# Reshaping a nanobody against a DUF1811 domain-containing protein

The surface this nanobody covers is a helical face of a DUF1811 domain-containing protein from Bacillales. Two valines and a phenylalanine form a nonpolar patch, and nearby a glutamate sits among tyrosines and an arginine. Every structure and binding effect described here is computed rather than measured.

Target sequence: MRYSDMNEIELVKETERLRREAKRKVNEGKFHEVNVLEQKYYFAKSYLMNPEDIEPGTVYHVHGEAGIFKVNFVRGVMAWGYVNNQHPEVAFPIGRLYRPDWSDKGDCNE

Starting nanobody sequence: QVQLQESGGGLVQAGGSLRLSCAASGSTFSFQPMGWYRQAPGKQREFVAISTLLVDKYAGSVKGRFTISRDNAKNTVYLQMNSLEPEDTAVYYCNVFVGRDSYWGQGTQVTVSA

Here is the predicted structure of the unmutated complex.
């Protein structure tokens, strides 16, 4: 089943499954098997988000990145831009983007 | 073909800090598992830390003292080493997993004096 065909419940279950599997492979030392699981995880997570919530010209952090990412444009579930204002332009699934106060799970700010 | 270049090693007193860097060239992928291993004289190379997109893992001996991070746009991984102990003295090697292959750097010497 393609992620674009899944509903929210199905996508949440798939992201949870992928996270657990990636963690298991890391704990087993099977590092060659981790990359594809993590790519699928963030790609599936991107379909749980609204691409319009990613604002061109805005700076984001990227999970797995030390630098900052400035978005030029969004196409589908992919954001394009520059990390640390340096070439080349790169793309990330929007599910990898976050801001310090932005939570994937809807944290309470009280 | 991927080449890795470590830097940031040196001599430091116990309790001190160092930050290692590992730059990858010849690769444009931003999500390959990258990590650090070390080898002390007369010992086997041992795992130190690995960073993936979802999971960071540390060897028990360095957990809480070392922090791995990465800058995928520069194909660079970092190891922040705090509260260094003489037992951390080793050549530190960066590695990356690309498909079924793993690639290693030349190593950078870290020496922690008592």
């Amino acid at each position: 089943m393609r992620y674009s065909d899944m509903n929210e419940i199905e996508l949440v279950k798939e992201t949870e499954r992928l996270r657990r599997e990636a963690k298991r492979k890391v704990n087993e030392g099977k590092f060659h098997e981790v990359n594809v699981l993590e790519q699928k995880y963030y790609f599936a997570k991107s379909y749980l988000m609204n691409p319009e919530d990613i604002e061109p010209g805005t700076v984001y952090h990227v999970h797995g990145e030390a630098g900052i990412f400035k978005v030029n444009f969004v196409r589908g579930v992919m954001a394009w831009g520059y990390v640390n204002n340096q070439h080349p332009e790169v793309a990330f699934p929007i599910g990898r983007l976050y801001r310090p106060d932005w939570s994937d799970k809807g944290d309470c700010n009280e | 073909q991927v080449q890795l270049q470590e830097s940031g090693g040196g001599l430091v007193q116990a309790g001190g800090s160092l930050r290692l860097s590992c730059a990858a060239s010849g690769s444009t992928f931003s999500f390959q598992p990258m990590g650090w291993y070390r080898q002390a004289p007369g010992k086997q190379r041992e795992f130190v830390a690995i960073s993936t997109l979802l999971v960071d893992k540390y060897a028990g001996s360095v957990k809480g003292r070392f922090t791995i991070s990465r800058d995928n746009a520069k194909n660079t991984v970092y190891l922040q080493m705090n509260s260094l102990e003489p037992e951390d003295t080793a050549v530190y090697y960066c590695n990356v997993f690309v498909g079924r292959d793993s690639y290693w750097g030349q190593g950078t010497q870290v020496t922690v004096s008592a």

Residues are numbered sequentially along each chain, not by an antibody scheme. The starting nanobody, which meets the target mainly through its CDR2 loop, is the first baseline. Each design is made from the current baseline and compared with it.

## Design 1: L53R/G99T

Binder L53, in CDR2, lies against target E38 and Y42, while binder G99, in CDR3, grazes target H32. The predicted binding outlook for L53R/G99T is negative. No reliable pose emerges, so contacts cannot show which replacement is responsible.

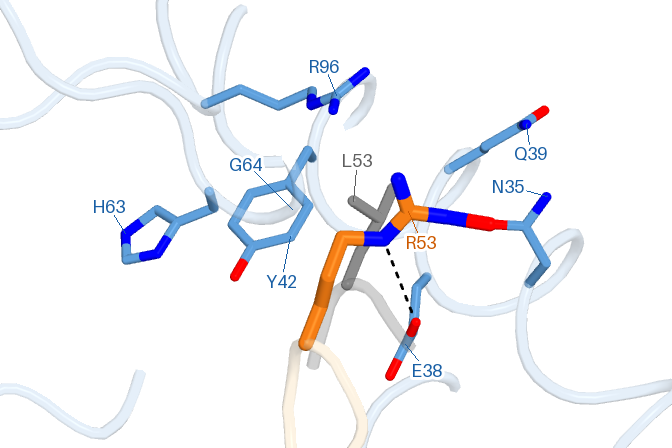
L53R, with the old side chain in gray, the new one in orange, and target residues including E38, Q39 and Y42 in blue. Here and below, any dashes link polar atoms that lie close in one sampled model; the text follows the consensus of the predictions, so the two can differ.

## Design 2: I50P/L53K

Binder I50, in CDR2, rests on target F31, and binder L53 on target E38 and Y42. In the prediction, the I50P/L53K change seems to hurt badly. The binder's placement becomes uncertain. Proline may distort the start of the loop, or lysine may be costly to bury.

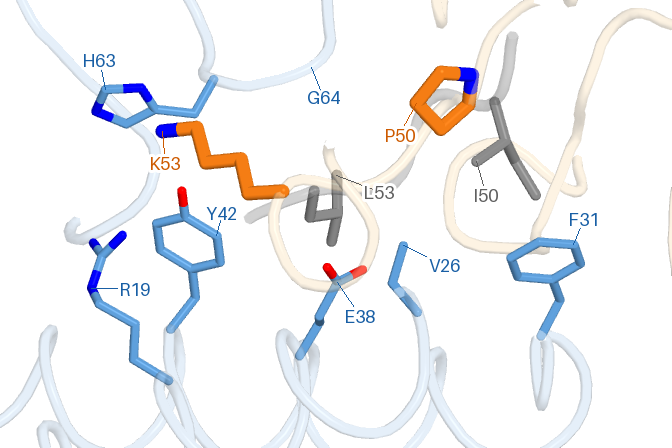
I50P/L53K laid onto the baseline pose, near target F31, E38 and Y42.

## Design 3: L54V

Binder L54, in CDR2, nestles among target R19, E38, Y41 and Y42, its backbone hydrogen bonded to that glutamate. The computed outcome for L54V, relative to the baseline, is a loss. There is no dependable pose, but the shorter, beta-branched valine plausibly underfills this pocket.

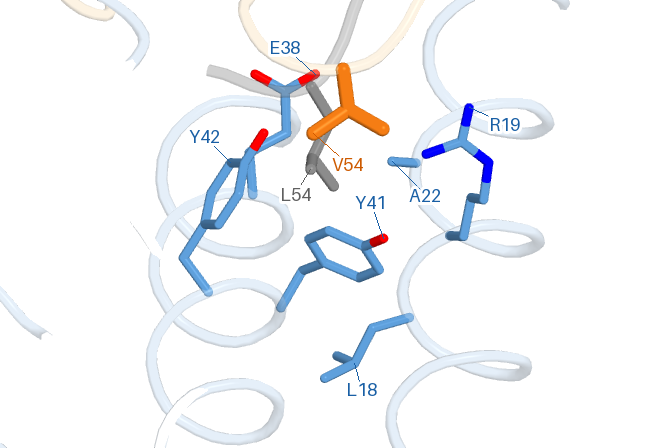
L54V beside target R19, E38, Y41 and Y42.

## Design 4: L54F

An aromatic ring replaces the same leucine among target R19, E38, Y41 and Y42. Predicted affinity following L54F is roughly maintained, and the baseline stays. Phenylalanine keeps the backbone bond and most neighbours, trading target Y42 for A22. The pocket appears to accept a larger hydrophobe without rewarding it.

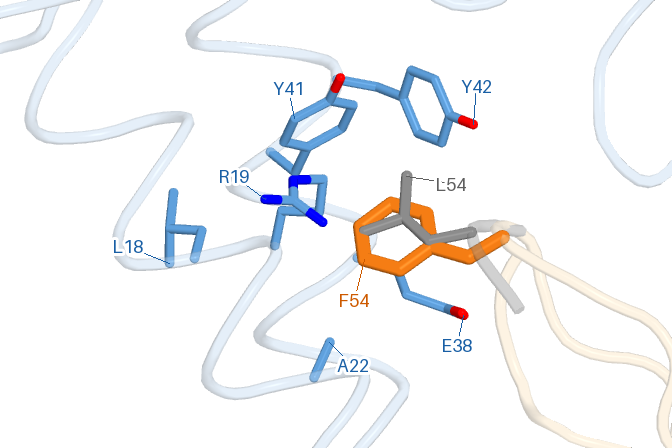
L54F with target R19, A22, E38 and Y41.

## Design 5: L54K

Lysine brings a positive charge to where binder L54 meets target R19, E38 and the tyrosines. The entry for L54K is a large predicted regression from the baseline. The model finds no convincing pose. Burying a charge near target R19 probably costs more than attraction to target E38 repays.

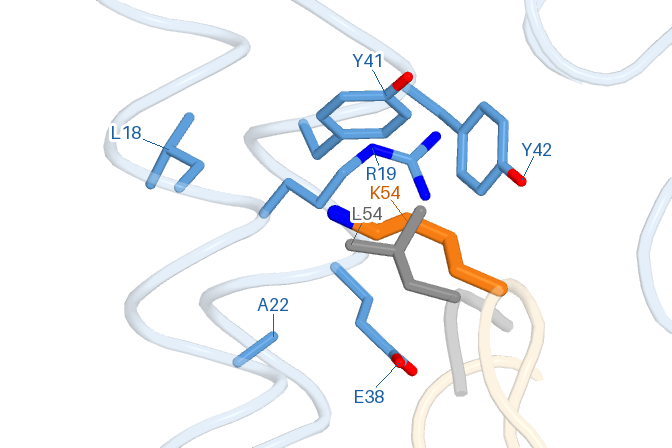
L54K laid onto the baseline pose, among target R19, E38, Y41 and Y42.

## Design 6: L54H/K57P

Binder L54 occupies the tyrosine-lined pocket, and binder K57, further along CDR2, touches target V26. The modelled outlook for L54H/K57P is strongly negative. The pose is unresolved. Histidine's polarity and proline's backbone constraint are both candidate causes.

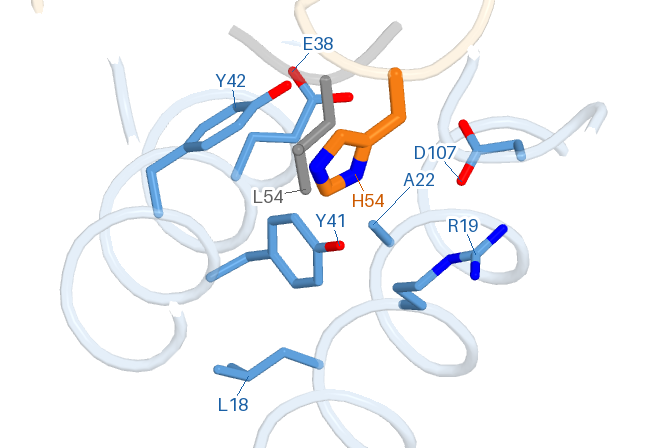
L54H near target R19, E38, Y41 and Y42.

## Design 7: L54T/R100Y

The pocket leucine changes along with binder R100, a CDR3 residue that only brushes target H32. The L54T/R100Y change seems to hurt predicted binding. No trustworthy pose results. Threonine is shaped like valine and may share its shortfall, though the tyrosine could also contribute.

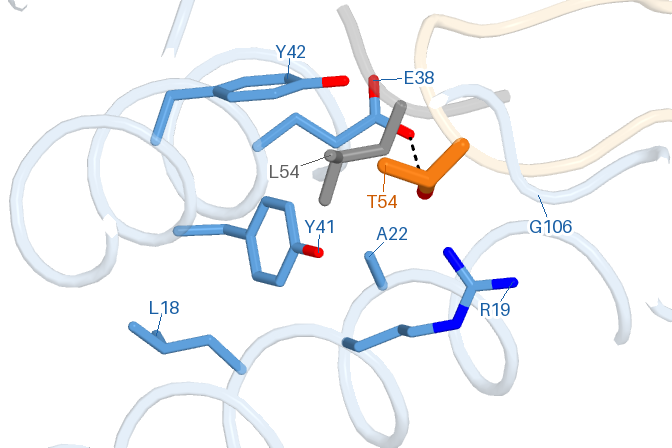
L54T with target R19, E38, Y41 and Y42.

## Design 8: F97E/G99S

In CDR3, binder F97 leans on target F31 and H32, and binder G99 skims that histidine. The predicted outcome for F97E/G99S is about a wash, so the baseline stays. Neither new residue holds a steady target contact, while binder P33 now meets target F31. The ring at binder position 97 appears dispensable here, perhaps because the proline compensates.

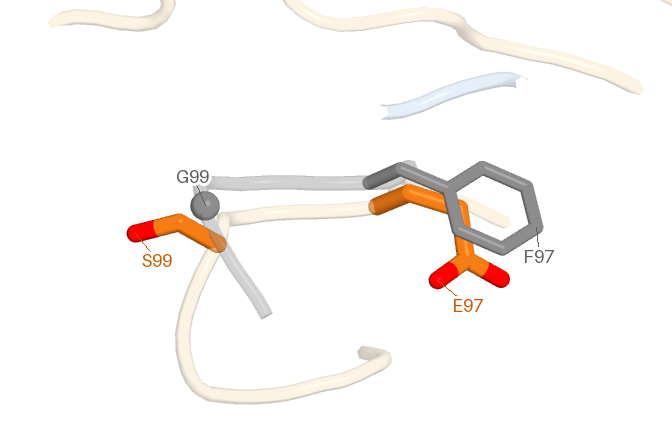
F97E/G99S, with the old binder laid onto the new pose and no target residue close enough to draw.

## Design 9: P33Y/T52L

Binder P33, in CDR1, lightly touches target F31 and V34. Binder T52, in CDR2, sits on target V34 and hydrogen bonds to target E38. Expected affinity following P33Y/T52L decreases from the baseline. The complex has no clear pose. Leucine lacks threonine's hydroxyl, and either larger residue might crowd the helix.

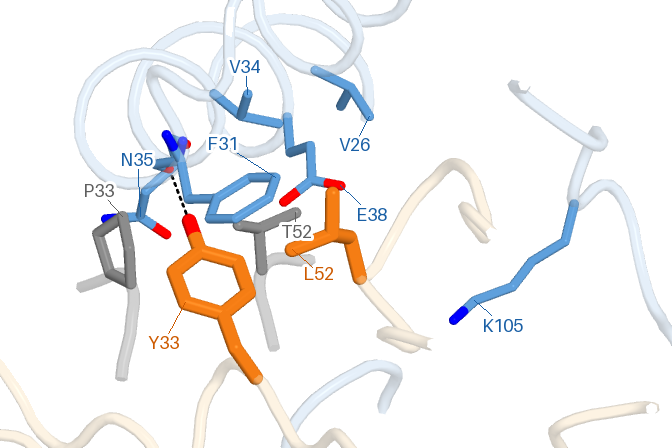
P33Y/T52L beside target F31, V34, N35 and E38.

## Design 10: F31G/D101G

The binder's own F31, in CDR1, makes only glancing contact with target N35, Q39 and R96, as binder D101, in CDR3, does with target H32. The entry for F31G/D101G is a large predicted improvement, and it becomes the baseline.

Binder G31 forms a backbone-to-backbone hydrogen bond with target G64. The backbones of binder G101 and S30 bond to target H32 and Q39, respectively. Shedding little-used side chains may let the main chain approach and turn toward these partners, though neither glycine can be credited alone.

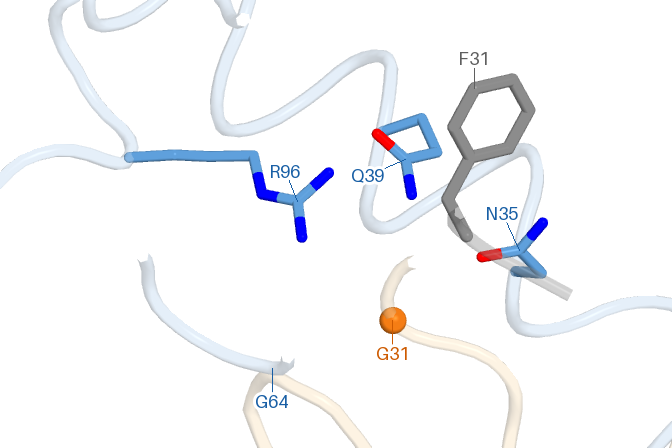
Binder F31G with target N35, Q39, G64 and R96.

## Design 11: V55Y

Binder V55, in CDR2, contacts target K23 and V26. The predicted binding outlook for V55Y is positive, and the replacement joins the baseline. Tyrosine keeps those neighbours, adds target A22 and hydrogen bonds to the backbone of target R19. Its ring likely covers more of the helix while placing a hydroxyl within reach of the main chain.

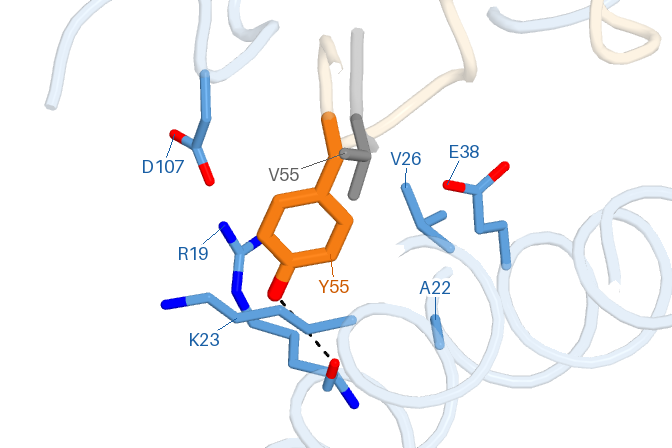
V55Y alongside target R19, A22, K23 and V26.

## Design 12: G31D/L54G

In this baseline, binder G31 lightly touches target N35 and G64, while binder L54 presses against target R19, E38 and Y41. The G31D/L54G change seems to hurt modelled binding severely. No pose is dependable. Glycine presumably empties the pocket, and aspartate may obstruct the close approach of CDR1.

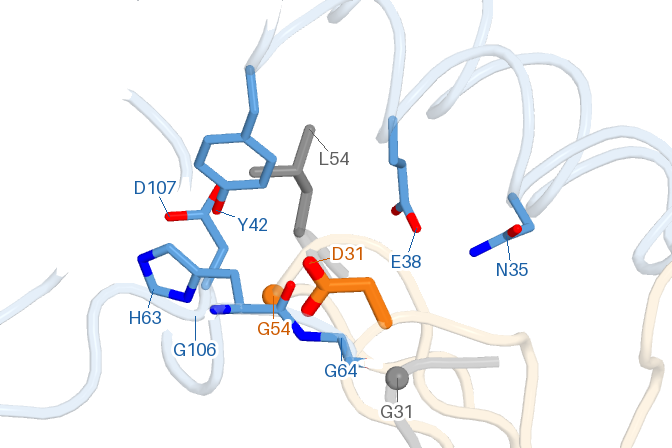
G31D/L54G laid onto the baseline pose, near target N35, E38, Y42 and G64.

## Design 13: P33Q

Binder P33 sits at the fringe of target F31, V34 and N35. The computed outcome for P33Q, against the baseline, is a large loss. Yet glutamine rests on target F31 and hydrogen bonds to its backbone, and binder F29 reaches target A66. These contacts do not explain the result; proline's rigidity may help shape CDR1.

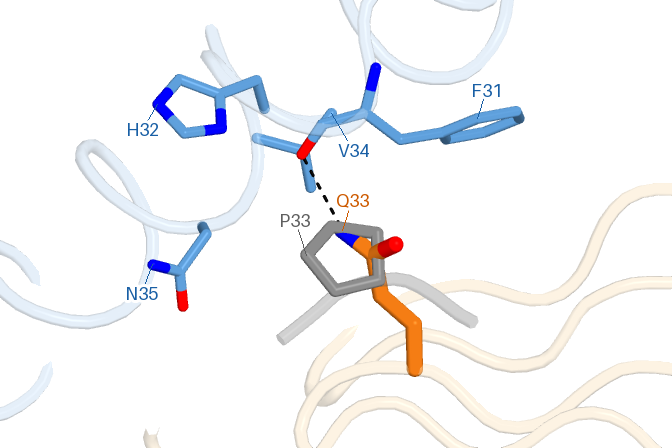
P33Q with target F31, H32, V34 and N35.

## Design 14: T52Q/K57H

Binder T52 touches target V34 and bonds to target E38, while binder K57 lies along target V26 and N27. Predicted affinity following T52Q/K57H falls far below the baseline. The pose is unreliable. Glutamine can donate a hydrogen bond but may be too long for this site, and histidine's share is unknown.

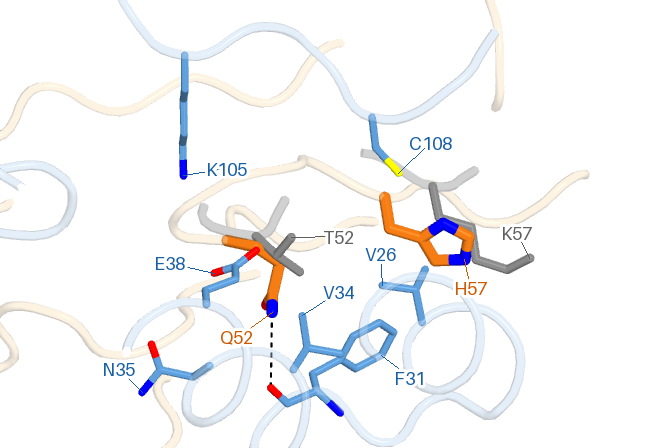
T52Q/K57H near target V26, V34 and E38.

## Design 15: L54N

A polar amide replaces binder L54 against target R19, E38 and Y41. The entry for L54N is a computed regression from the baseline. Asparagine retains the backbone bond and packing with target E38 and hydrogen bonds to target Y42, but leaves target R19 and Y41. Binder K57 also picks up target F31. The new bond apparently cannot make up for leucine's nonpolar bulk.

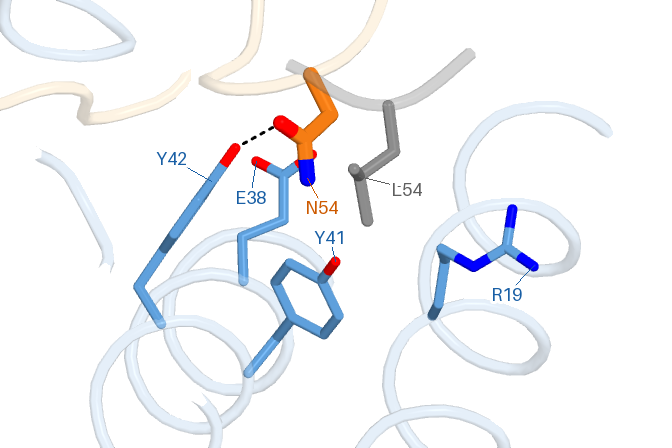
L54N among target R19, E38, Y41 and Y42.

## Design 16: T52R/F97M

Binder T52 engages target V34 and E38, and binder F97 covers target F31 and H32. The predicted outlook for T52R/F97M is strongly negative. The model cannot place the binder with confidence. Arginine could in principle pair with the glutamate, but may not fit in threonine's space; methionine's effect is not isolated.

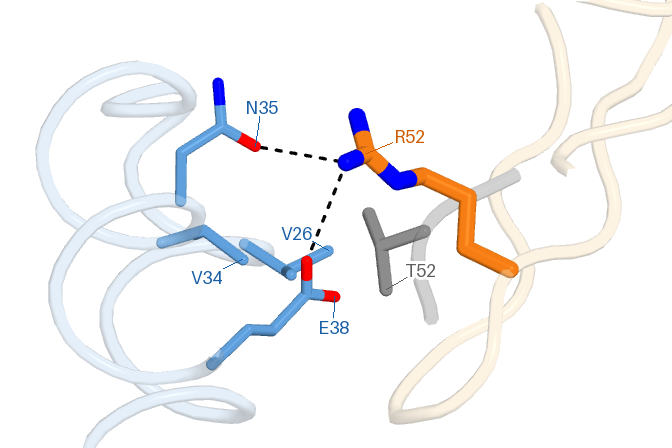
T52R beside target V26, V34, N35 and E38.

## Design 17: I50P/K57Y

Binder I50 contacts target F31, and binder K57 contacts target V26 and N27. The I50P/K57Y change seems to hurt predicted binding greatly.

Proline still touches target F31, and tyrosine meets target K23, V26 and C108. Binder P33 and Y37 gain contact with target F31 as binder F47 loses it, and P33 also reaches target N35. Binder Y55 loses target A22 and its bond to target R19. This suggests a shifted interface that unseats Y55, through either replacement or both.

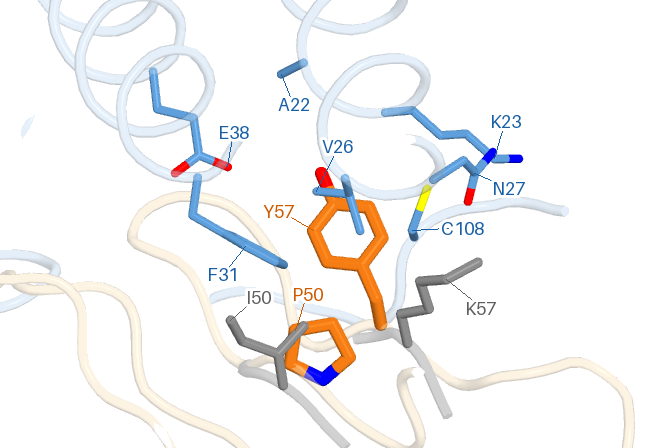
I50P/K57Y with target K23, V26, F31 and C108.

## Design 18: Y55R

Binder Y55 spans target A22, K23 and V26 and bonds to the backbone of target R19. The modelled outcome for Y55R, compared with the baseline, is a loss. Arginine keeps only target K23 and V26, as valine did, and binder L54 loses target R19. Length alone seems a poor substitute for the ring and hydroxyl.

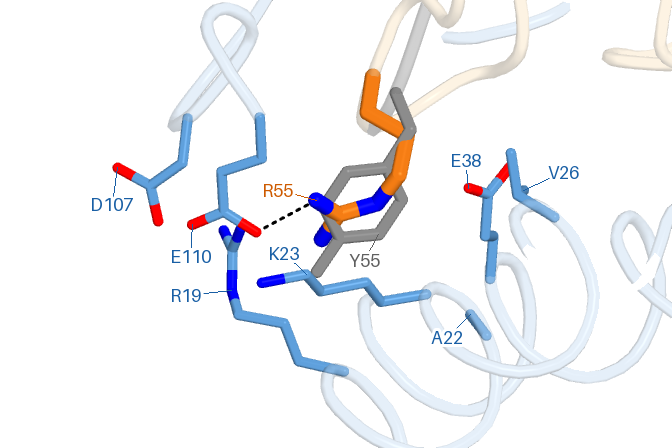
Y55R alongside target R19, A22, K23 and V26.

## Design 19: S30H/L53M

Binder S30, in CDR1, just reaches target G64 and E65, while binder L53 lies against target E38, Y42 and H63. Predicted affinity following S30H/L53M increases over the baseline, and both replacements are kept.

Histidine rests on and hydrogen bonds to target E65, and its backbone bonds to target N35 and Q39. Methionine preserves leucine's contacts and adds target Q39 and G64. Binder P33 and framework N72 gain packing with target F31 and H61, respectively. A longer polar reach and a flexible hydrophobe may both help, but their contributions are not separated.

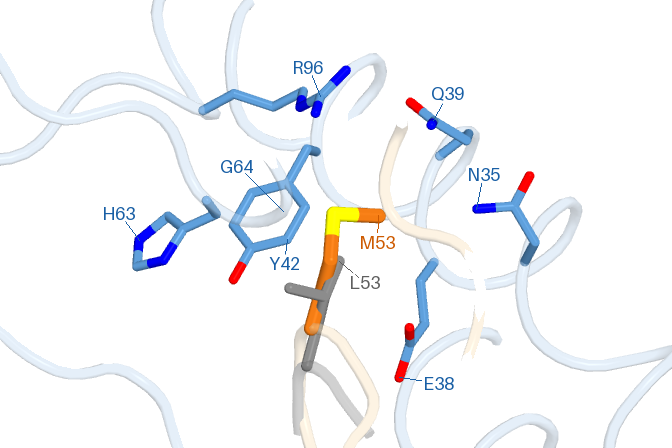
L53M among target E38, Q39, Y42, H63 and G64.

## The final design: S30H/F31G/L53M/V55Y/D101G

Design 19 is the best overall, with a confidently modelled interface and far better predicted binding than the starting nanobody.

Final sequence: QVQLQESGGGLVQAGGSLRLSCAASGSTFHGQPMGWYRQAPGKQREFVAISTMLYDKYAGSVKGRFTISRDNAKNTVYLQMNSLEPEDTAVYYCNVFVGRGSYWGQGTQVTVSA

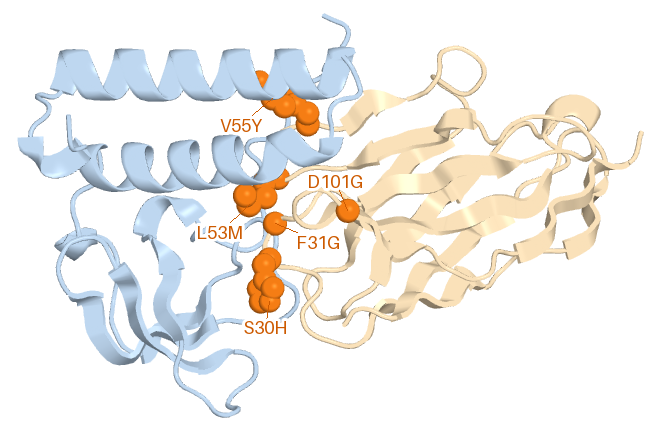
The whole final complex, with the target in pale blue, the binder in pale orange and side chains that differ from the start as orange spheres.

## What this target wants from a binder

The predictions favor an interface centred on CDR2, which holds target E38 through the side chain of binder T52 and the backbone at positions 53 and 54. They favor an uncharged hydrophobe at binder position 53, leucine or phenylalanine at 54, and tyrosine at 55 along the target helix. Binder P33, F47 and I50 surround target F31, while binder F97 appears less important.

At the edges, the predictions favor glycines at binder positions 31 and 101, and histidine at 30 together with methionine at 53, each supported only as a pair.

They disfavor small, polar or charged residues at binder position 54, arginine at 55 and glutamine at 33. Larger residues at 52, positive charge at 53 and proline at 50 or 57 also look worth avoiding, although that evidence comes entirely from paired replacements.